The target is an LTXXQ motif family protein from Dyadobacter: MRFFAIAIFAFFVGMHQAQAQNFKAELKKLDSEIKAAYKNKKLTELEYSKLQREQDVILAAIEKAQADDIVTPDEKNKIHSKIVRSKKRLAKYKTNREVY

The starting binder is a nanobody: EVQLVESGGGLVEAGGSLRLSCVASGLTFSIYYMAWFRQVPGQEREFVSHISGGSGSTYYADSVKGRFTISRDNAKNAMYLQMNELKPDDTAVYYCAATERLPIRSRLPESYDFWGQGTQVTVSS

Backbone model:
């Protein structure tokens, strides 16, 4: 019984830290894709600026959630939704342009 | 090759103002996160201010909030630090720093790949 309780506690702490690193890793990957699209002239200056502002907002949300050492379900959902929306916007900007 | 060149340092009396410039070459400036750090001899580099890539979002150390303003001009490949209400404690070598990667720990020098050689700011009482 004692070892089972210790394992459960360590599991929750590990999951919490891994989840926070997953958001940061996702954000780093998205940032790289935005920059690649910009370098390949798939984004206007305005579109690039908007996506970069979204990245700053998402990073701030991650940092705020981590300040409590516990990411709540609501914080997790809000961060995830922001990342998904930014990915969709990037895809739209890359594919809605009629440019050769 | 990436080069960062600071300018605008000098000697100023307490309460005065200076404007630092950092001109970058060899990079696509608008995708770079930029920062100012400062260092007193014998101490570690201290974070001053950060400015995001295309968004221009800014971030300041508590010790300079309200007195310093970071800005950038992507057309000129330049970043600036307007320093007002200078204090003797602001005396340091000021460094321009840059990275293309998202700087998760933007206050740490290790987050930045490129550095200028620094410009001396001296504030006399």
């Amino acid at each position: 019984m004692r070892f089972f309780a210790i394992a459960i506690f360590a599991f929750f702490v590990g999951m919490h830290q891994a989840q926070a690193q997953n958001f940061k890793a996702e954000l780093k990957k998205l940032d790289s894709e935005i920059k690649a699209a910009y370098k390949n002239k798939k984004l206007t200056e305005l579109e690039y600026s908007k996506l970069q502002r979204e990245q700053d907002v998402i990073l701030a949300a991650i940092e705020k959630a981590q300040a409590d050492d516990i990411v709540t379900p609501d914080e997790k959902n809000k961060i995830h939704s922001k990342i998904v929306r930014s990915k969709k916007r990037l895809a739209k900007y890359k594919t809605n342009r009629e440019v050769y | 090759e990436v080069q960062l060149v600071e300018s605008g340092g000098g000697l100023v009396e307490a309460g005065g103002s200076l404007r630092l410039s950092c001109v970058a070459s060899g990079l696509t400036f608008s995708i770079y996160y930029m920062a100012w750090f400062r260092q007193v001899p014998g101490q570690e580099r201290e974070f001053v201010s950060h400015i995001s890539g295309g968004s221009g979002s800014t971030y300041y150390a508590d010790s300079v909030k309200g007195r310093f303003t970071i800005s950038r001009d992507n057309a000129k490949n330049a970043m600036y630090l307007q320093m007002n209400e200078l204090k003797p404690d602001d005396t340091a070598v000021y460094y321009c720093a840059a990275t293309e990667r998202l700087p998760i720990r933007s206050r740490l020098p290790e987050s930045y790949d490129f550095w200028g050689q620094g410009t001396q700011v001296t504030v006399s009482s």

The site is a helical surface of the target. It offers lysines (K24, K28, K35, K39), acidic groups (D31, E45, D56), polar residues such as S49 and Q52, and greasier spots at L27, L59, Y38 and Y48. The nanobody's CDR1 loop sits by the tyrosines, CDR2 runs from S49 to D56, and CDR3 lies along the lysines. Residues are numbered sequentially along each chain, without an antibody numbering scheme.

Every structure and outcome here is computed rather than measured, with effects drawn from comparing predicted interfaces. Each round modifies the baseline, meaning the best design so far.

## Round 1: positions 55 and 102

After S55→V + L102→M, the binder is predicted to hold the target about as tightly as the baseline does. In CDR2, valine gives up serine's hydrogen bond to the target's D56 but makes a backbone bond to S49. In CDR3, methionine keeps the target's L27 and D31, and trades K28 for Q55 and L59. Gains and losses may cancel, and the baseline stays.

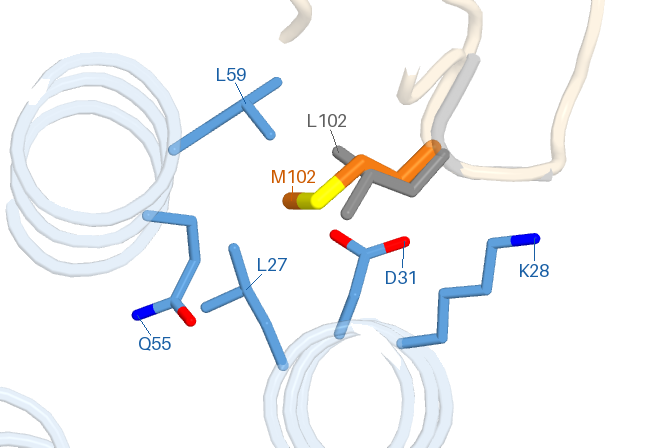
L102→M near target L27, K28, D31, Q55 and L59, with the old side chain gray, the new one orange and target residues blue. Throughout, dashed lines are the polar contacts of just the one model drawn; the text counts only contacts that most of the models share.

## Round 2: positions 54, 102 and 104

The computed verdict on G54→A + L102→Y + I104→V is a setback. The model cannot place this variant reliably, so there are no new contacts to read. In the baseline, G54's backbone bonds to the target's S49, while L102 and I104 cover the stretch from K24 to D31. Reshaping either spot could spoil the fit.

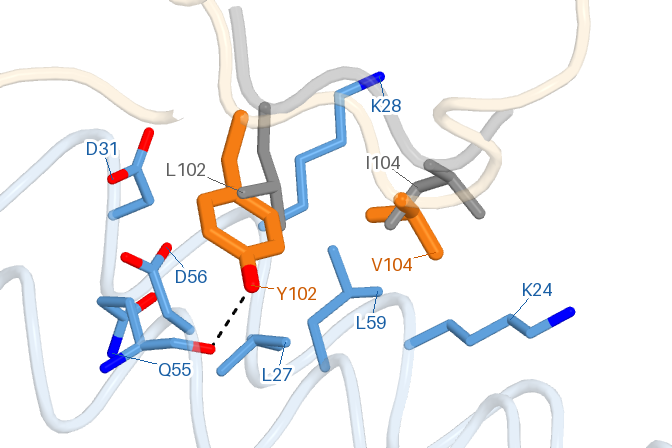
L102→Y and I104→V near target K24, L27, K28, D31 and L59.

## Round 3: positions 30 and 54

With S30→Y + G54→A, predicted affinity falls, and again no dependable binding mode emerges. The small CDR1 serine was hydrogen bonding to the target's Y38 and, through the backbone, Y48. Alanine at binder position 54 is common to this round and the last, which makes it a suspect without isolating it.

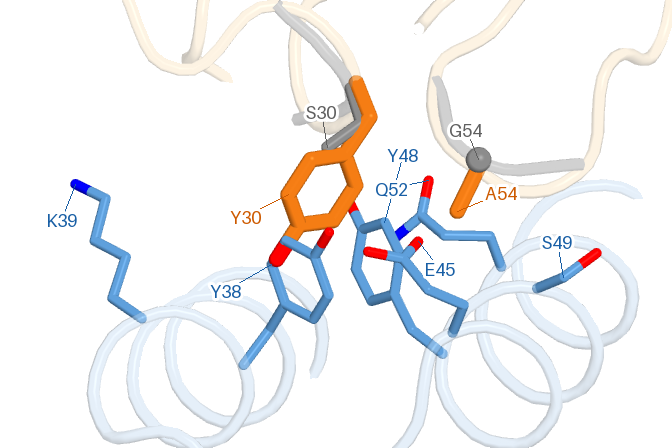
S30→Y and G54→A overlaid on the baseline pose, near target Y38, E45, Y48 and S49.

## Round 4: positions 54 and 104

Our calculations indicate that G54→R + I104→P disfavors complex formation. The variant's position on the target is uncertain. Arginine puts a long, charged chain where the binder's backbone approaches the target's S49, and proline constrains CDR3 where isoleucine lay against K24 and K28. Either could be responsible.

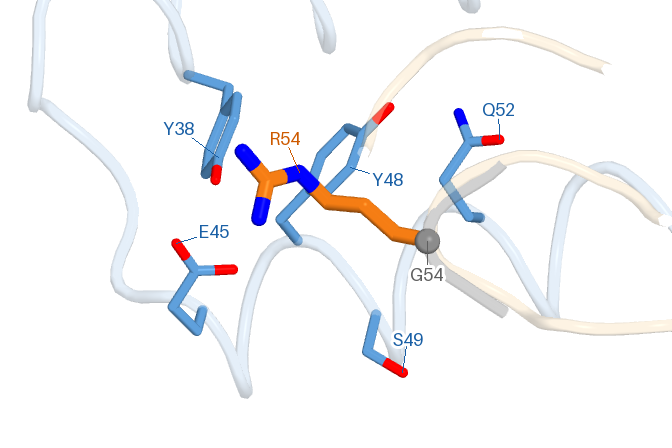
G54→R overlaid on the baseline pose, near target Y48, S49 and Q52.

## Round 5: positions 52, 55 and 57

After S52→A + S55→M + S57→G, the binder's predicted grip is looser than the baseline's, with no trustworthy complex to inspect. Each of these CDR2 serines was hydrogen bonding to the target's D56. None of the replacements has a hydroxyl, so that carboxylate probably goes short of partners.

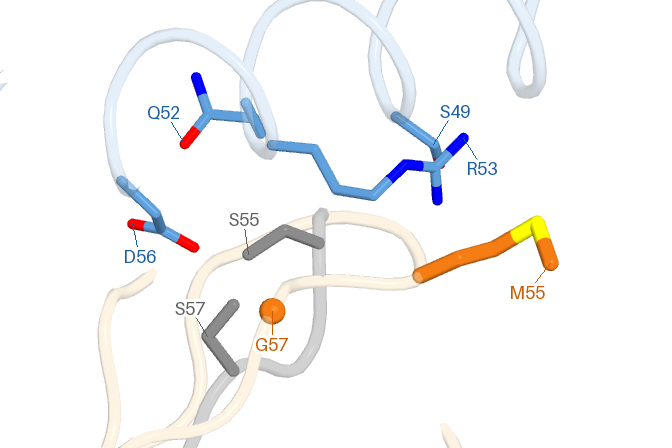
S55→M and S57→G near target S49, Q52, R53 and D56.

## Round 6: positions 33 and 52

For Y33→R + S52→N, the prediction is an improvement. Asparagine preserves serine's hydrogen bond to the target's D56. Arginine drops tyrosine's bonds to the target's D31 and Q52 and finds no lasting partner. Elsewhere, the binder's S30 settles against Y38 and its P103 against L59, while its I104 leaves K28. These contacts don't clearly explain the gain, but both substitutions enter the baseline.

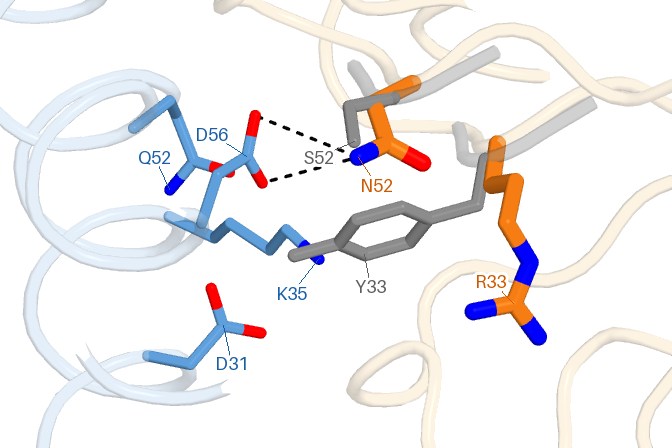
Y33→R and S52→N near target D31, K35, Q52 and D56.

## Round 7: positions 33 and 106

As a result of R33→Y + S106→P, predicted affinity rises. The restored tyrosine hydrogen bonds to the target's D31, K35 and Q52, a job suited to a hydroxyl that can both donate and accept. The binder's N52 also gains a bond to the target's Q52. Position 106 makes no persistent contact as serine or proline, so any help may come from stiffening CDR3. Both substitutions carry forward.

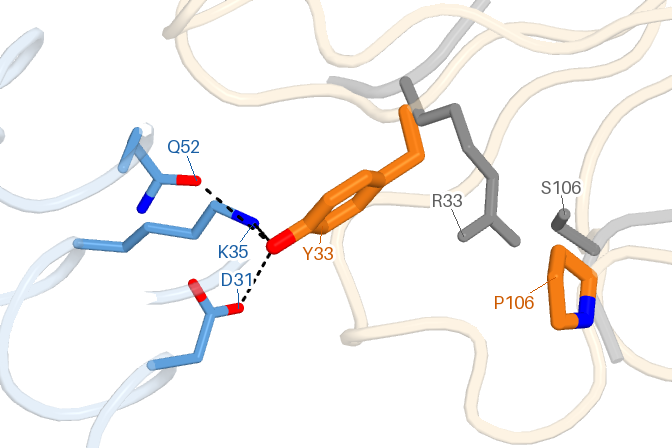
R33→Y and S106→P, with target D31, K35 and Q52.

## Round 8: positions 31, 54 and 104

The calculations suggest that I31→W + G54→S + I104→W strongly disfavors the complex. Both tryptophans touch more of the target: W31 adds K35 and K39 to Y38, and W104 adds F23 and I62 to K24. But S54 loses glycine's backbone bond to the target's S49, the binder's Y33 loses its bond to K35, and its L102 leaves K28. The added bulk may be displacing better interactions.

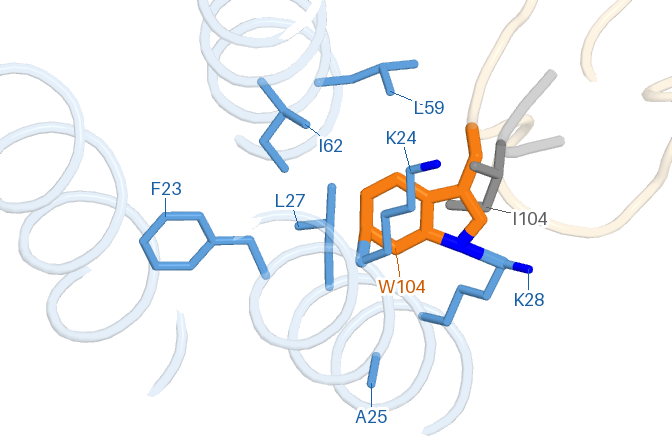
I104→W near target F23, K24, K28 and I62.

## Round 9: positions 31 and 102

After I31→L + L102→E, the binder is expected to hold on far more loosely than the baseline, and the model settles on no convincing arrangement. Glutamate brings a negative charge to where leucine touched the target's greasy L27 and acidic D31, a plausible mismatch. The change of branching at binder position 31, beside the target's Y38, may also cost something.

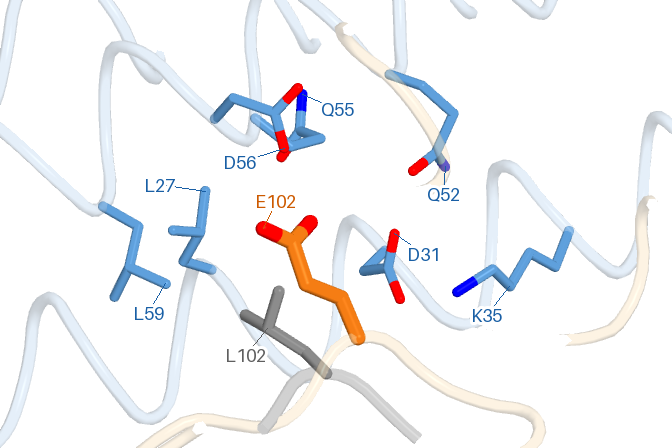
L102→E overlaid on the baseline pose, near target L27, D31 and L59.

## Round 10: positions 52 and 55

The predicted result of N52→W + S55→T is a large setback, with the docking left unresolved. The binder's asparagine was bonding to the target's Q52 and D56, and a bulky indole is unlikely to reproduce that geometry. Threonine keeps a hydroxyl but adds a methyl where serine fitted against the target's Q52 and R53.

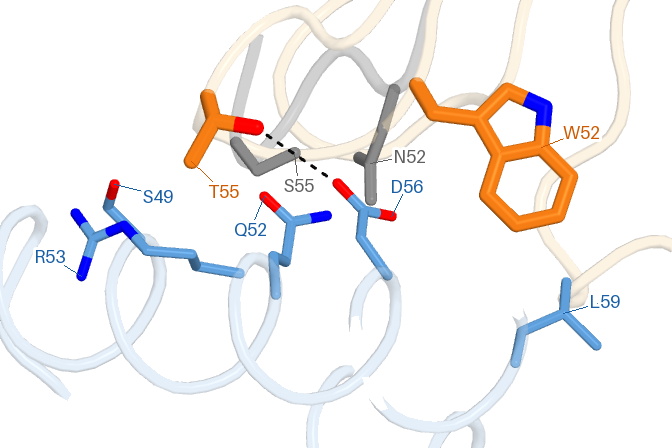
S55→T and N52→W near target Q52, R53 and D56.

## Round 11: positions 28, 30 and 107

With T28→I + S30→F + R107→G, the binder gains predicted affinity. Serine at 30 offered a backbone bond to the target's Y48, whereas phenylalanine rests against Y38, E45 and Y48, a natural setting for an aromatic ring. The binder's I31 also regains contact with K39. Binder positions 28 and 107 have no stable contacts before or after, so F30 is the likeliest contributor, though it is not tested alone. All three join the baseline.

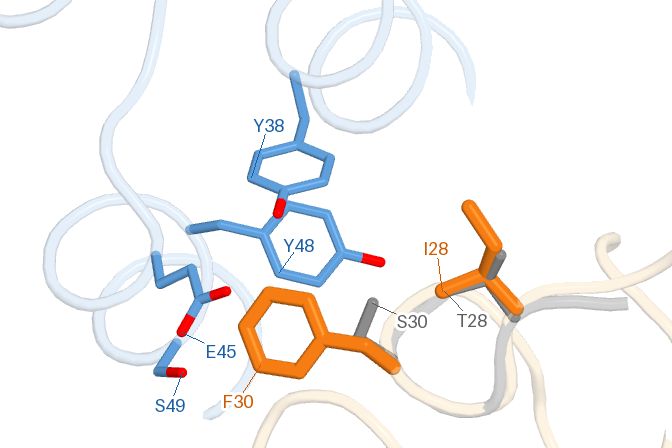
S30→F and T28→I near target Y38, E45, Y48 and S49.

## Round 12: positions 30 and 57

Our calculations show F30→K + S57→N weighing heavily against complex formation. Lysine forms a salt bridge with the target's E45 but abandons Y38 and Y48. Asparagine still touches the target's D56, without serine's hydrogen bond. An exposed salt bridge competes with water and seems poor compensation for these losses.

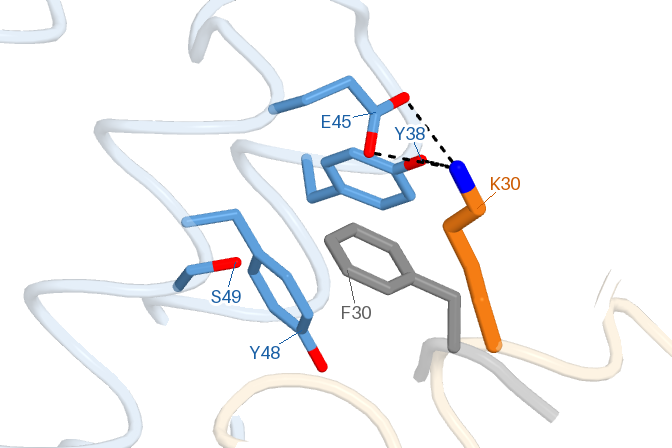
F30→K near target Y38, E45 and Y48.

## Round 13: positions 31, 55 and 100

After I31→V + S55→R + E100→Q, the modelled hold is much weaker than the baseline's. Valine trades the target's K39 for K35, and glutamine reduces the salt bridge with K39 to a hydrogen bond. Arginine only grazes the target's S49, losing serine's contacts with Q52, R53 and D56. The binder's N52 and G54 each lose a hydrogen bond too, suggesting that CDR2 has been unseated.

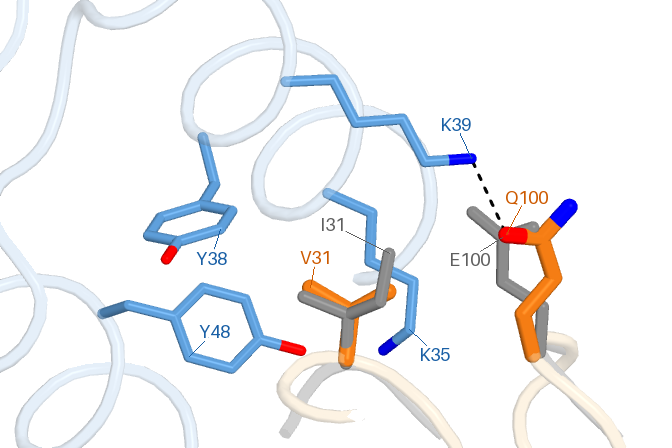
I31→V and E100→Q near target K35, Y38, K39 and Y48.

## Round 14: positions 30 and 54

In the model, F30→L + G54→A amounts to a setback. Leucine touches the target's E45 but neither of the tyrosines that phenylalanine reached. Alanine keeps the backbone bond to the target's S49 and adds contact with Y48 and Q52. A methyl can apparently fit here, so the lost ring is the more visible explanation.

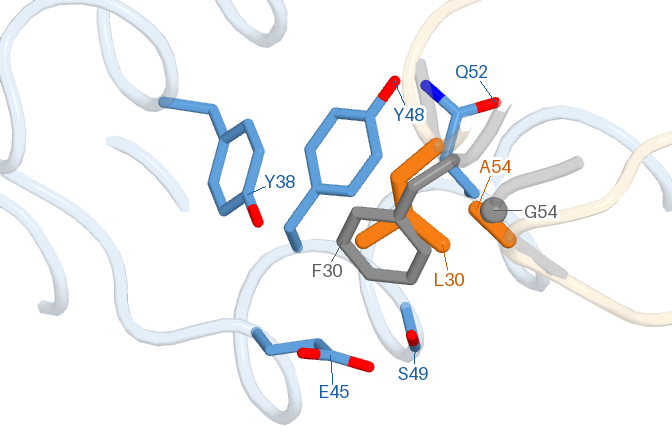
F30→L and G54→A near target Y38, E45, Y48, S49 and Q52.

## Round 15: positions 31, 33 and 54

As a result of I31→R + Y33→I + G54→I, predicted affinity drops sharply, and no credible placement remains. Arginine brings positive charge close to the target's K39. Isoleucine at 33 cannot make tyrosine's hydrogen bonds to the target's D31, K35 and Q52, and at 54 it may crowd S49. Their shares of the loss cannot be separated.

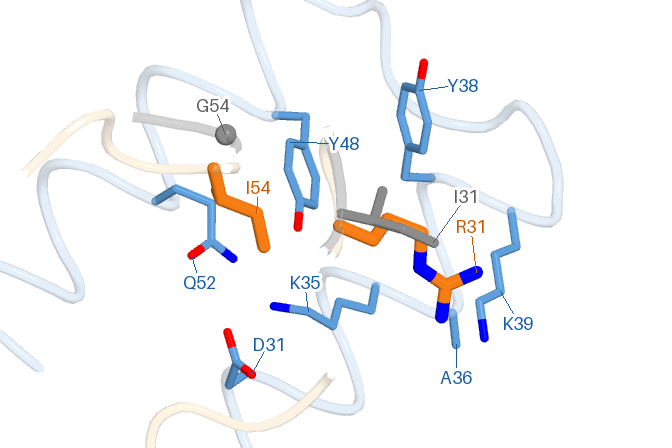
I31→R and G54→I overlaid on the baseline pose, near target K35, Y38, K39, Y48 and Q52.

## Round 16: positions 52 and 104

The calculations indicate that N52→Q + I104→E strongly disfavors binding. Glutamine, one carbon longer than asparagine, keeps the bond to the target's Q52 but misses D56. Glutamate forms a salt bridge with the target's K28 while losing K24. Lysines have greasy stems as well as charged tips, and isoleucine may make better use of those stems.

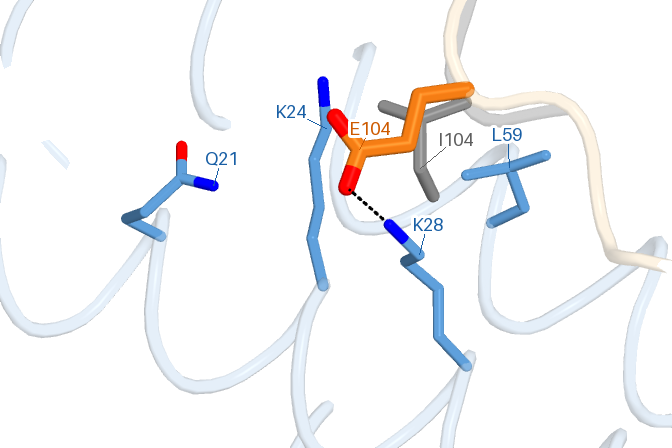
I104→E near target K24, K28 and L59.

## Round 17: positions 30, 33 and 54

After F30→V + Y33→E + G54→N, the binder is predicted to cling far less tightly than the baseline. Valine reaches only the target's Y38. Glutamate forms a salt bridge with the target's K35 but loses tyrosine's bonds to D31 and Q52, and D31 may repel it. Asparagine touches the target's Y48 and Q52 without the backbone bond to S49. New backbone bonds to K35 from the binder's I31 and E100 do not appear to make up the difference.

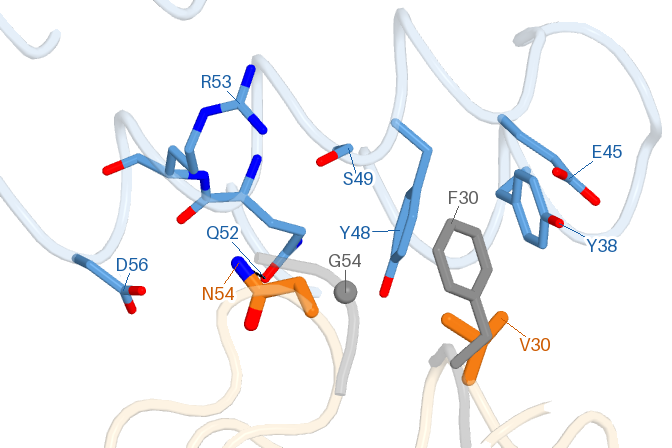
G54→N and F30→V near target Y38, E45, Y48, S49 and Q52.

## Round 18: positions 31 and 52

The forecast for I31→F + N52→K is a major setback, and the model offers no reliable geometry. Phenylalanine may be too broad for isoleucine's place among the target's Y38, K39 and Y48. Lysine complements the charge of the target's D56, but is probably too long to bridge Q52 and D56 as asparagine does.

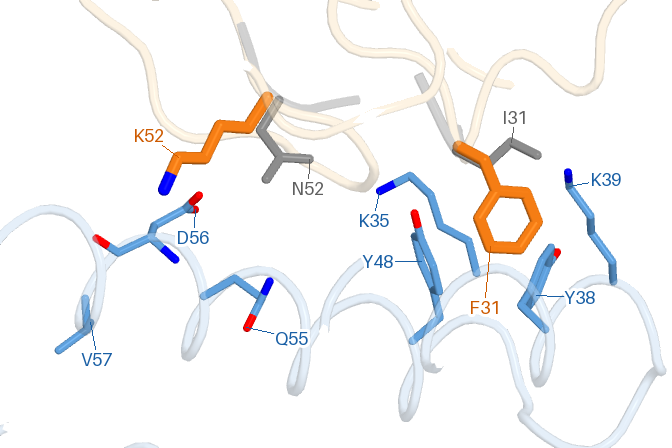
I31→F and N52→K overlaid on the baseline pose, near target Y38, K39, Y48 and D56.

## Round 19: positions 55 and 100

With S55→N + E100→D, much predicted affinity is lost, and the complex is too uncertain to read. Both changes look mild. However, aspartate is shorter than glutamate and may fall short of the target's K39, while asparagine needs more room than serine beside Q52, R53 and D56.

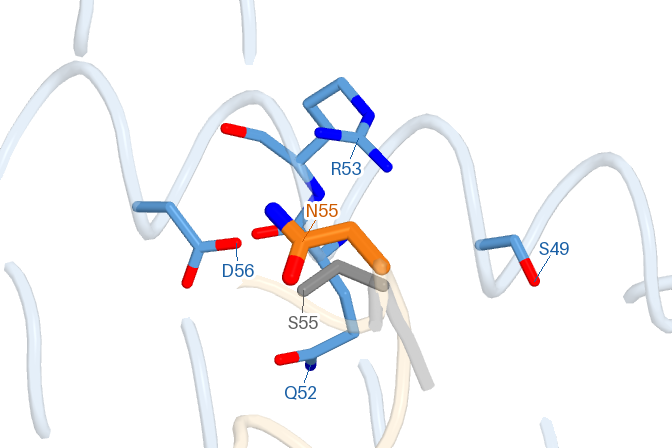
S55→N overlaid on the baseline pose, near target S49, Q52, R53 and D56.

## What this target wants

The best design comes from round 11 and differs from the start by T28→I + S30→F + S52→N + S106→P + R107→G. Its predicted binding is far better than the starting nanobody's, though the modelled interface is only moderately confident.

Its sequence is: EVQLVESGGGLVEAGGSLRLSCVASGLIFFIYYMAWFRQVPGQEREFVSHINGGSGSTYYADSVKGRFTISRDNAKNAMYLQMNELKPDDTAVYYCAATERLPIRPGLPESYDFWGQGTQVTVSS

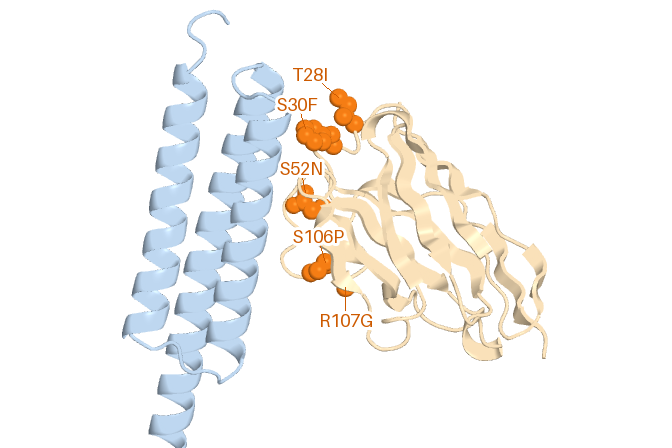
The final complex, with the target pale blue, the binder pale orange and side chains that differ from the start as orange spheres.

Substitutions always came in groups, so each preference is an inference. In CDR1, the predictions favor phenylalanine at 30 and isoleucine at 31 against the target's Y38 and Y48, with tyrosine at 33 bonding to D31, K35 and Q52.

In CDR2, they favor short hydrogen bond donors around the target's D56: asparagine at 52 and serines at 55 and 57, although valine at 55 passes in one pairing. Glycine is the safest choice at 54, since every variant replacing it does worse.

In CDR3, they favor glutamate at 100 to reach the target's K39, leucine or perhaps methionine at 102 against L27, and isoleucine at 104 along K24 and K28. The binder's I28, P106 and G107 have no clear role at the interface.

The predictions argue against crowding CDR2 with large side chains, adding bulk just to touch more surface, and trading good packing or hydrogen bonds for a new salt bridge. Despite all its charges, this site appears to favor snug hydrophobic contacts flanking a compact polar network.